Nanobody design against a metallopeptidase family protein

The target is a metallopeptidase family protein from the Bacteroidota/Chlorobiota group.

Target sequence: MAQQRGHIELTRDAFEEIAQDAYDALPDDFHDTIDNVYIVVEDYPSEETQKKMRVSREGLLGLYEGVPLTQRGTWYGSTPVLPDRITLYQKNIEAVCRDEDELELRIMEVLFHELGHYFGMDEKQVRAAMKKFM

Starting nanobody, numbered sequentially along the chain: QVQLQESGGGLVQAGGSLRLSCVASGRTDSLYRDVWFRQAPGKERKFVAAIQGDDTDYAESVKGRFTISRDNAKNTVHLQMNSLKPEDTAVYYCHSDDRDRMVVYWGKGTQVTVSS

This is the structural model for those sequences.
Amino acid sequence: MAQQRGHIELTRDAFEEIAQDAYDALPDDFHDTIDNVYIVVEDYPSEETQKKMRVSREGLLGLYEGVPLTQRGTWYGSTPVLPDRITLYQKNIEAVCRDEDELELRIMEVLFHELGHYFGMDEKQVRAAMKKFM
Amino acid sequence: QVQLQESGGGLVQAGGSLRLSCVASGRTDSLYRDVWFRQAPGKERKFVAAIQGDDTDYAESVKGRFTISRDNAKNTVHLQMNSLKPEDTAVYYCHSDDRDRMVVYWGKGTQVTVSS
């Protein structure tokens, strides 16, 4: 009987390809309304991020940084701003996935959750929306 | 915020049984998926069993021998391990996945040693 590995480990490039596939698979509504979001992949959150978010190094799967859409009223839309950023923490996500299919689904869940923050959703709103999509 | 504490590990002869417990504190009203992982010396951490609501999942190597369960009143997850084999020797880690907030928590682990 072949012995299964406990979790998937990919190169950065392979992880980024799956993350792009996961992003592309999100509902068209997300793509049609998202204007200025940049996706970054890092191994782990920095110590500064760990302190700010009150998580261990292994505890954070993704992080949205920016001004949520609901807070962008007239003042935000009339000035140049840097793109909002979603960071995926590769090693933490891989640690809980057994294969590429699980990894893609998990990345989709993380992206969906972080994009909920872009739309100004609270945690219950994000969960409800995610259940309808996934 | 959420803290996980494992207990119940120890030394047992092959064919024996152990029951692991993981007590969680600081939980919110989120949906949680609770998982046991294990890591043998020099090897990568491997999935053992998971529970989310009434749904359970098991690694093939433990199906029929291990049972995961949850006691919500005590915020405790259990892993009943029967018919233990030397290859079950590992540090067993409790893991909790807050499905609403996308934050995960890890316990520090409890050692299980199965002698032949």
């Amino acid at each position: 009987m072949a012995q299964q590995r406990g979790h998937i480990e990919l190169t950065r490039d392979a992880f980024e390809e799956i993350a792009q596939d996961a992003y592309d698979a999100l509902p068209d509504d997300f793509h049609d309304t998202i204007d200025n979001v940049y996706i970054v992949v890092e191994d782990y959150p920095s110590e500064e991020t760990q302190k700010k978010m009150r998580v261990s190094r292994e505890g954070l799967l993704g992080l949205y940084e920016g001004v949520p859409l609901t807070q962008r009223g007239t003042w935000y839309g009339s000035t140049p701003v840097l793109p909002d950023r979603i960071t995926l923490y590769q090693k933490n996500i891989e640690a809980v996935c057994r294969d590429e299919d699980e990894l893609e689904l998990r990345i989709m869940e993380v992206l969906f959750h972080e994009l909920g923050h872009y739309f100004g959703m609270d945690e219950k709103q994000v969960r409800a929306a995610m259940k309808k999509f996934m | 915020q959420v803290q996980l504490q494992e207990s119940g590990g120890g030394l047992v002869q092959a064919g024996g049984s152990l029951r692991l417990s993981c007590v969680a504190s600081g939980r919110t009203d989120s949906l949680y998926r609770d998982v046991w992982f294990r890591q043998a010396p020099g090897k990568e951490r491997k999935f053992v069993a998971a529970i989310q609501g009434d749904d359970t999942d098991y690694a093939e190597s433990v199906k029929g021998r291990f049972t995961i369960s949850r006691d919500n009143a005590k915020n405790t997850v259990h892993l009943q391990m029967n018919s233990l084999k030397p290859e079950d020797t590992a540090v067993y880690y409790c893991h909790s996945d807050d499905r609403d907030r996308m934050v995960v928590y890890w316990g520090k682990g409890t050692q299980v040693t199965v002698s032949s």

Binding was never measured; all structures and outcomes here are computed predictions.

The first trial is D57E, in the binder's CDR2, where the aspartate forms a salt bridge with target R98. The variant ranks about the same, and the parent sequence stays. Glutamate keeps the bridge, so the extra length appears to be tolerated.

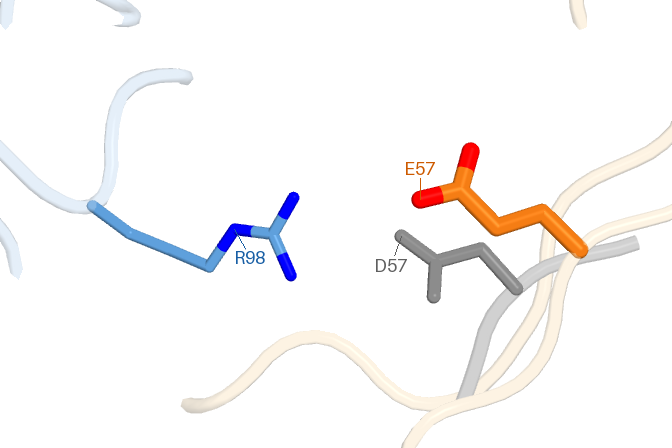
Binder replacement D57E beside target R98, with the old side chain in gray, the new one in orange and the target in blue. In every panel, a dashed line is a polar contact in that particular model; only those that persist from model to model count as bonds in the text.

The next trial, M102I, changes a CDR3 methionine that rests against the target's helical residues E109, V110, H113 and M130. It is predicted to impair binding and is dropped. The variant cannot be placed reliably, but a shorter, branched side chain may fit this surface less well than flexible methionine.

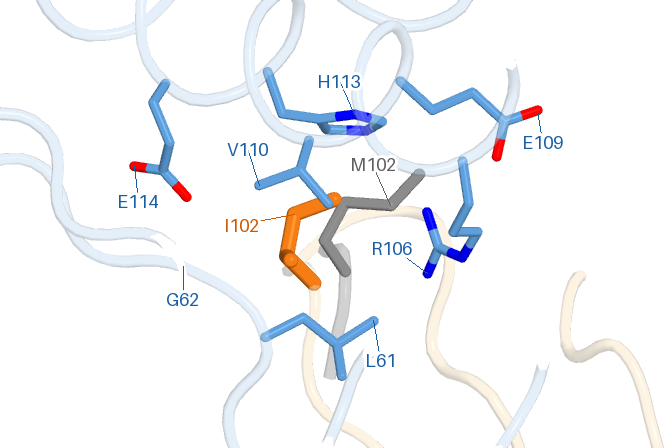
M102I with target L61, E109, V110, H113 and E114.

V103R replaces a CDR3 valine that only grazes target V55 and G59. This is expected to help, and the variant becomes the parent sequence. The arginine lies against target V55 and L60, probably because its long side chain reaches farther along that loop. Binder R101 also gains a backbone hydrogen bond to target H113, and framework W106 meets target E58.

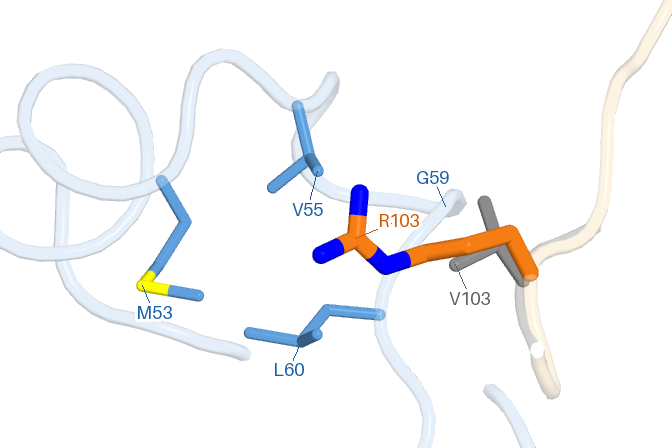
V103R with target M53, V55, G59 and L60.

G53D/R99E pairs a CDR2 glycine that has no steady target contact with a CDR3 arginine that bridges to target E109 but sits near the positive target R106. The pair is predicted to improve binding, and both are carried forward. The pose shifts, and E99 bridges to target R127, while D53 still has no steady partner. Binder M102 gains a backbone-to-backbone hydrogen bond with target L61 and contact with target E114. Binder D100 loses its contact and salt bridge with target R127, and binder R101 loses its hydrogen bond to target H113. Relief of repulsion is a plausible reason for the gain, though neither replacement is tested alone.

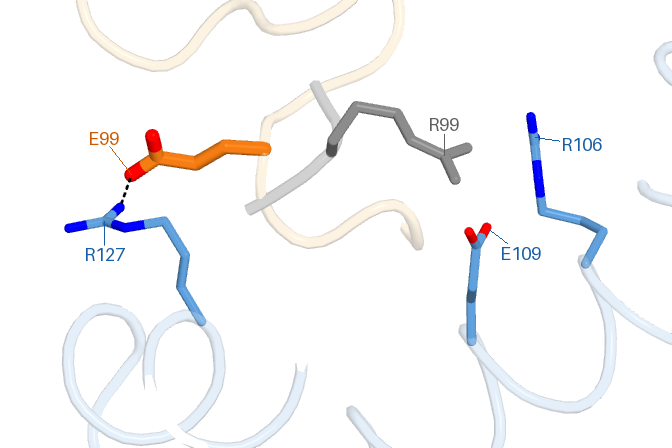
R99E with target R106, E109 and R127.

D57W puts tryptophan in place of the aspartate paired with target R98. The variant ranks worse and is set aside. W57 makes no steady contact, and a salt bridge between binder E44 and target R5 also disappears. Since glutamate was tolerated, negative charge seems to be what matters here.

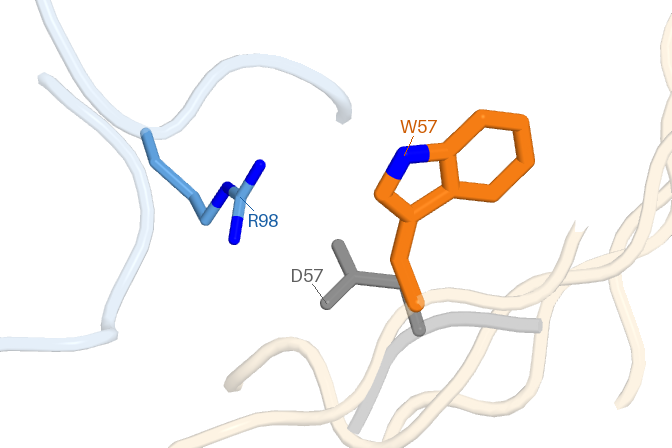
D57W beside target R98.

D100R reverses the charge of a CDR3 aspartate that touches target H113 and lies near the negative target E123. The variant is predicted to bind far worse, so the parent sequence stands. No dependable pose emerges. Arginine might seem a good partner for E123, but it may be too large or be repelled by target R127.

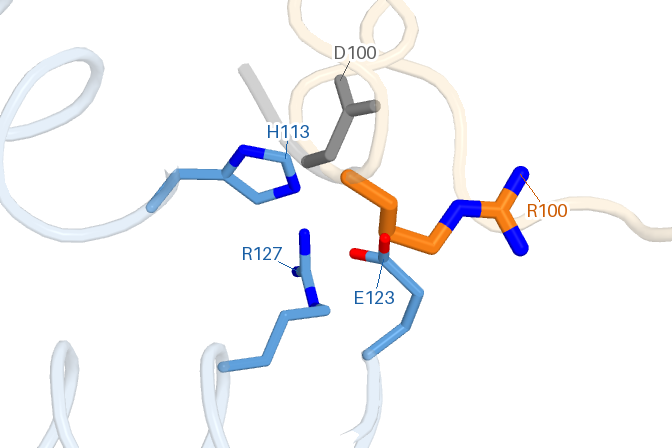
D100R with target H113, E123 and R127.

D100W/R101Q changes that same aspartate along with the adjacent arginine, which contacts target E109 and forms a salt bridge with it. The pair is far inferior by the score and is not kept. Its placement is uncertain, and the effects of added bulk and lost charges cannot be separated.

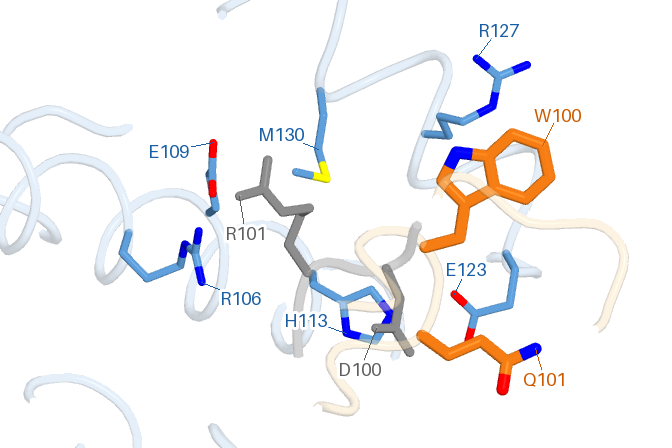
D100W/R101Q with target E109, H113, E123 and R127.

R103V restores the starting valine where arginine now only brushes target M53, V55, G59 and L60. The reversion is expected to hurt greatly, and arginine stays. The model no longer settles on a convincing pose. Such light contacts do not explain so large a loss, though the result agrees with the earlier preference for arginine.

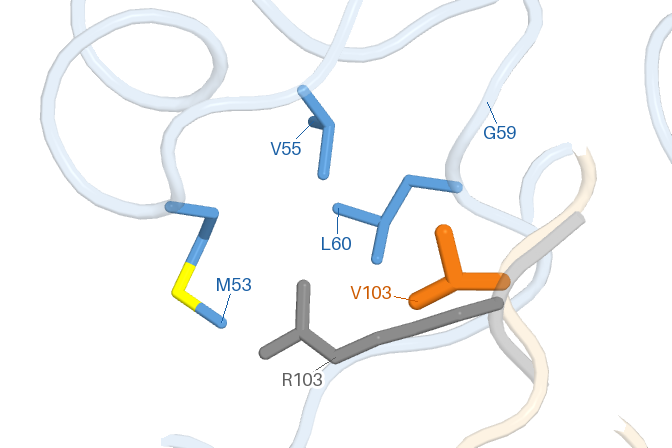
R103V with target M53, V55, G59 and L60.

D100Y puts an aromatic ring in place of the aspartate next to target H113 and E123. It ranks far worse and is discarded. Tyrosine still lies against H113, so merely touching that histidine does not appear to be enough.

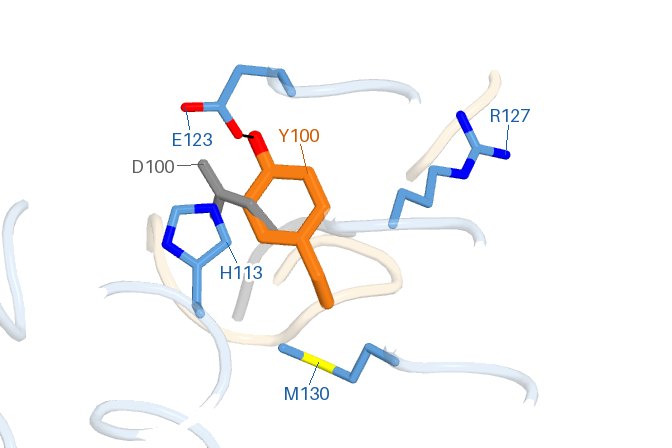
D100Y with target H113, E123, R127 and M130.

D57E/R103A alters both the aspartate bridged to target R98 and the arginine that skims target M53, V55, G59 and L60. The combination is predicted to impair binding severely, and neither is retained. The variant has no trustworthy pose. R103A is the likelier cause, since D57E alone was neutral in the starting design and shortening position 103 to valine was costly.

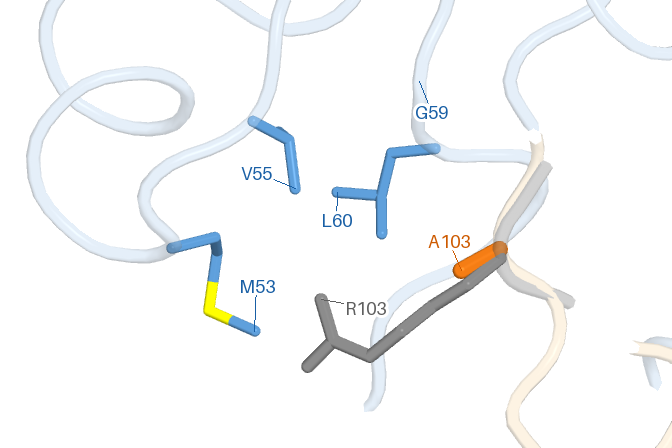
R103A with target M53, V55, G59 and L60.

E99Y exchanges the glutamate that bridges to target R127 for tyrosine. This variant is predicted to bind much worse, leaving the parent sequence unchanged. Tyrosine only grazes target R106, E109 and H113, and binder M102 loses its backbone hydrogen bond with target L61. The E99 salt bridge may therefore help hold the rest of CDR3 in position.

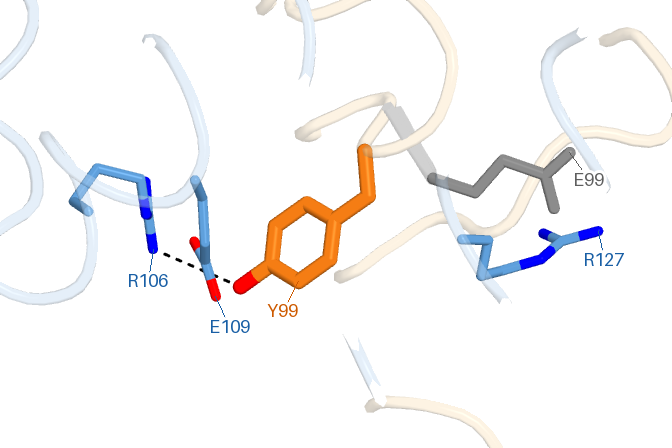
E99Y with target R106, E109 and R127.

D100N removes the charge but keeps the approximate shape of the aspartate beside target H113 and E123. It is inferior by the score and is not adopted. Asparagine keeps the H113 contact and adds a backbone hydrogen bond to it, so the contacts do not explain the loss. The milder penalty than with arginine or tyrosine suggests that both small size and negative charge count.

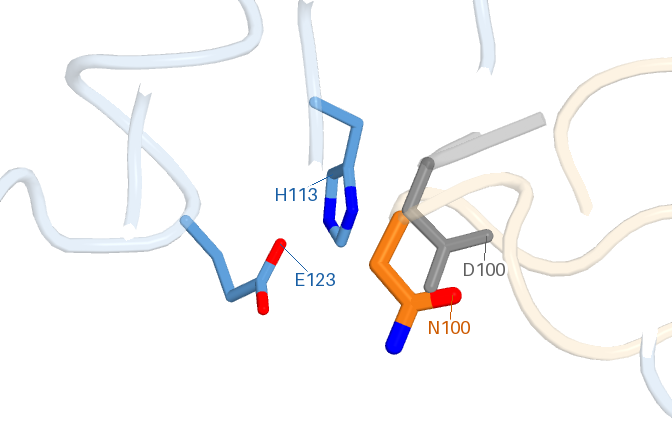
D100N with target H113 and E123.

R101N replaces, this time alone, the arginine that lies against target E109 and pairs with its charge. It is expected to hurt badly and is dropped. The model cannot position the variant with any certainty; asparagine probably lacks the reach and charge that suit this helix.

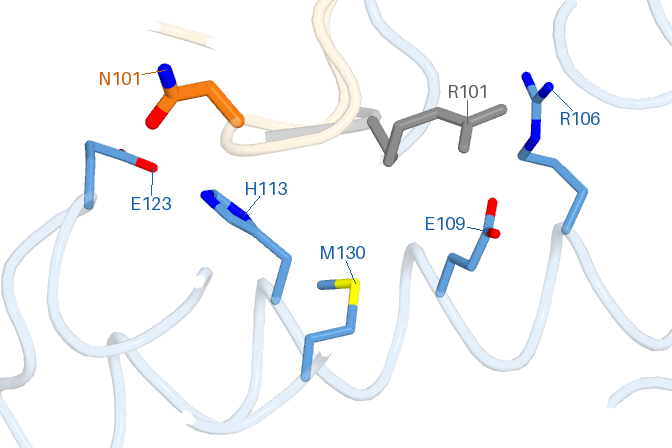
R101N laid onto the parent's pose, with target R106, E109, H113, E123 and M130.

D97W/V104N changes two CDR3 residues. The aspartate bridges to target R106, while the valine touches target G59 and L61 and makes a backbone-to-backbone hydrogen bond with G59. The variant ranks far worse and is not carried forward. In a shifted pose, W97 lies against target L61, V96 and R106, and N104 keeps the valine's contacts while adding a hydrogen bond to the backbone of target E58. Binder D100 regains its bridge to target R127 and binder R101 meets target E123, but the binder's E44 loses its bridge to target R5 and its M102 leaves target E114. Losing the charge pair with R106 may outweigh the new contacts, although either replacement could be responsible.

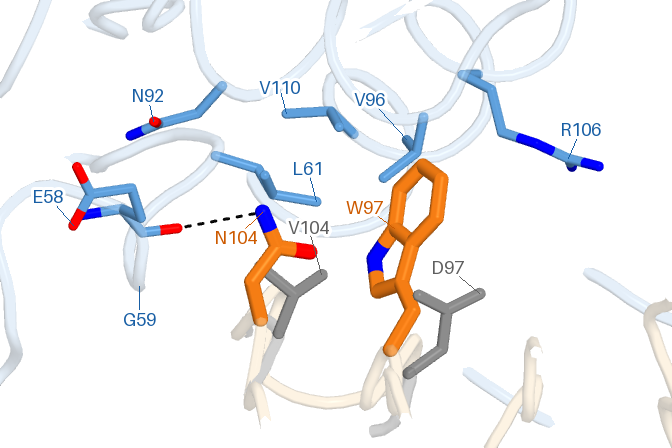
D97W/V104N with target E58, G59, L61, V96 and R106.

V104T adds a hydroxyl in place of a methyl on the valine beside target G59 and L61. The variant is predicted to bind better and becomes the parent sequence. Threonine keeps the backbone bond with G59 and the contact with L61, though it no longer packs against G59. Binder W106 gains contact with target V96, while binder M102 leaves target H113. A similar shape with more polarity may suit this loop edge, but the contacts give no clear reason.

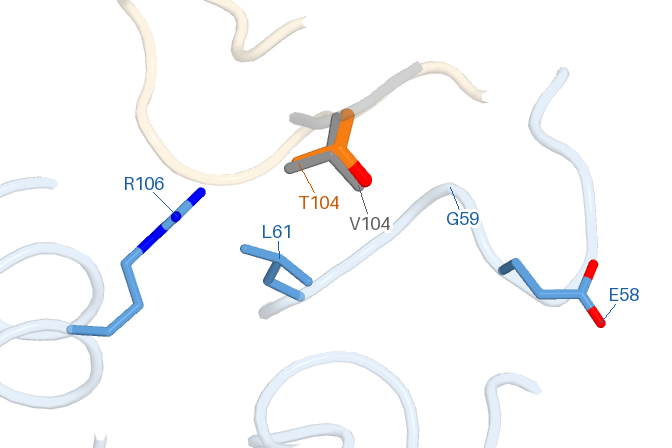
V104T with target E58, G59, L61 and R106.

T104R places arginine where threonine touches target L61 and bonds through its backbone to target G59. It is far inferior by the score, so threonine remains. No reliable pose is found; a long, positive side chain may crowd the loop or be repelled by target R106.

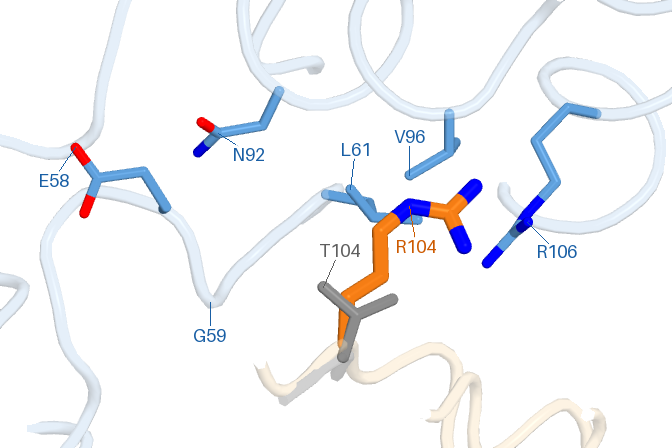
T104R laid onto the parent's pose, with target E58, G59, L61, V96 and R106.

R103Y substitutes tyrosine for the arginine in light contact with target M53, V55, G59 and L60. It is predicted to impair binding sharply and is set aside. The binding arrangement becomes uncertain. Bulk alone evidently does not stand in for arginine, whose flexibility or charge may be needed.

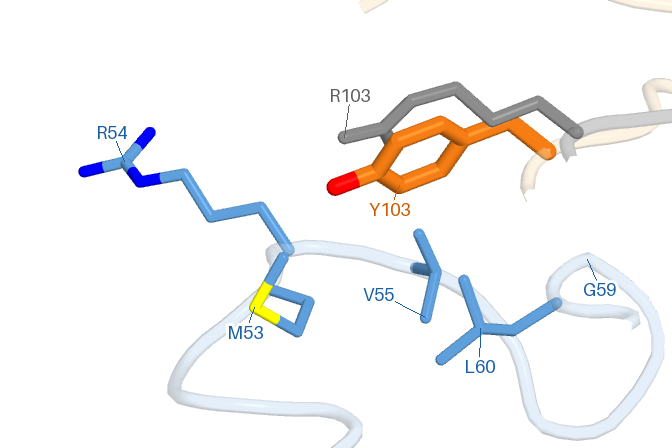
R103Y with target M53, R54, V55, G59 and L60.

D100L replaces the aspartate, which now both touches target H113 and makes a backbone hydrogen bond to it. The variant ranks far worse and is not kept. It yields no credible pose. Leucine is branched like aspartate but nonpolar, which again suggests that this position prefers a small acidic group.

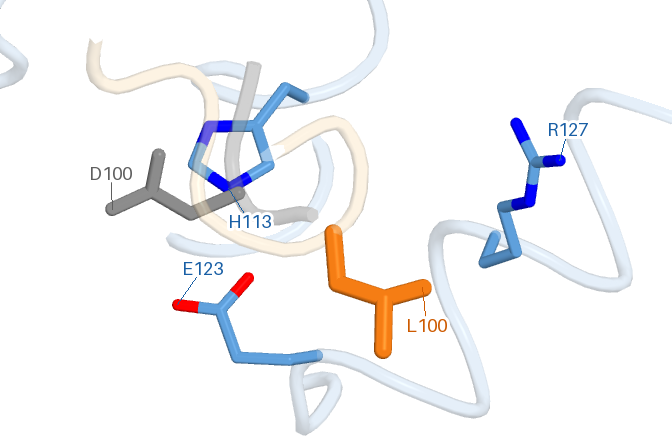
D100L with target H113, E123 and R127.

The best design overall carries G53D/R99E/V103R/V104T. It ranks far better than the start, and its predicted interface is moderately confident.

Final sequence: QVQLQESGGGLVQAGGSLRLSCVASGRTDSLYRDVWFRQAPGKERKFVAAIQDDDTDYAESVKGRFTISRDNAKNTVHLQMNSLKPEDTAVYYCHSDDEDRMRTYWGKGTQVTVSS

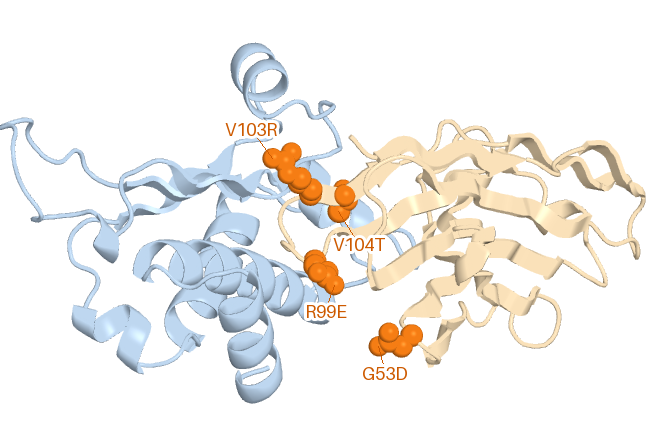
The whole final complex, with the target in pale blue, the binder in pale orange and the side chains that differ from the start as orange spheres.

The predictions favor a binder whose CDR3 carries most of the interface, with acidic side chains facing the target's arginines: binder D97 with R106, E99 with R127 and, from CDR2, aspartate or glutamate at 57 with R98. Along the target's helices, they favor aspartate at binder position 100 beside H113, arginine at 101 against E109, H113 and M130, and methionine at 102 reaching E114. Binder M102 and T104 make backbone bonds to the target loop at L61 and G59. A small, polar threonine suits 104, and arginine is preferred at 103 despite its faint contacts. Binder F37, H95 and W106 cover target V96, and binder F47 lies against target R98, though none of these is varied. The value of binder D53 is unresolved.

The changes to avoid, by these predictions, are aromatic rings in place of the binder's interface acids, any of the tested departures from D100, shorter side chains at 101 to 103, tyrosine at 103 and arginine at 104.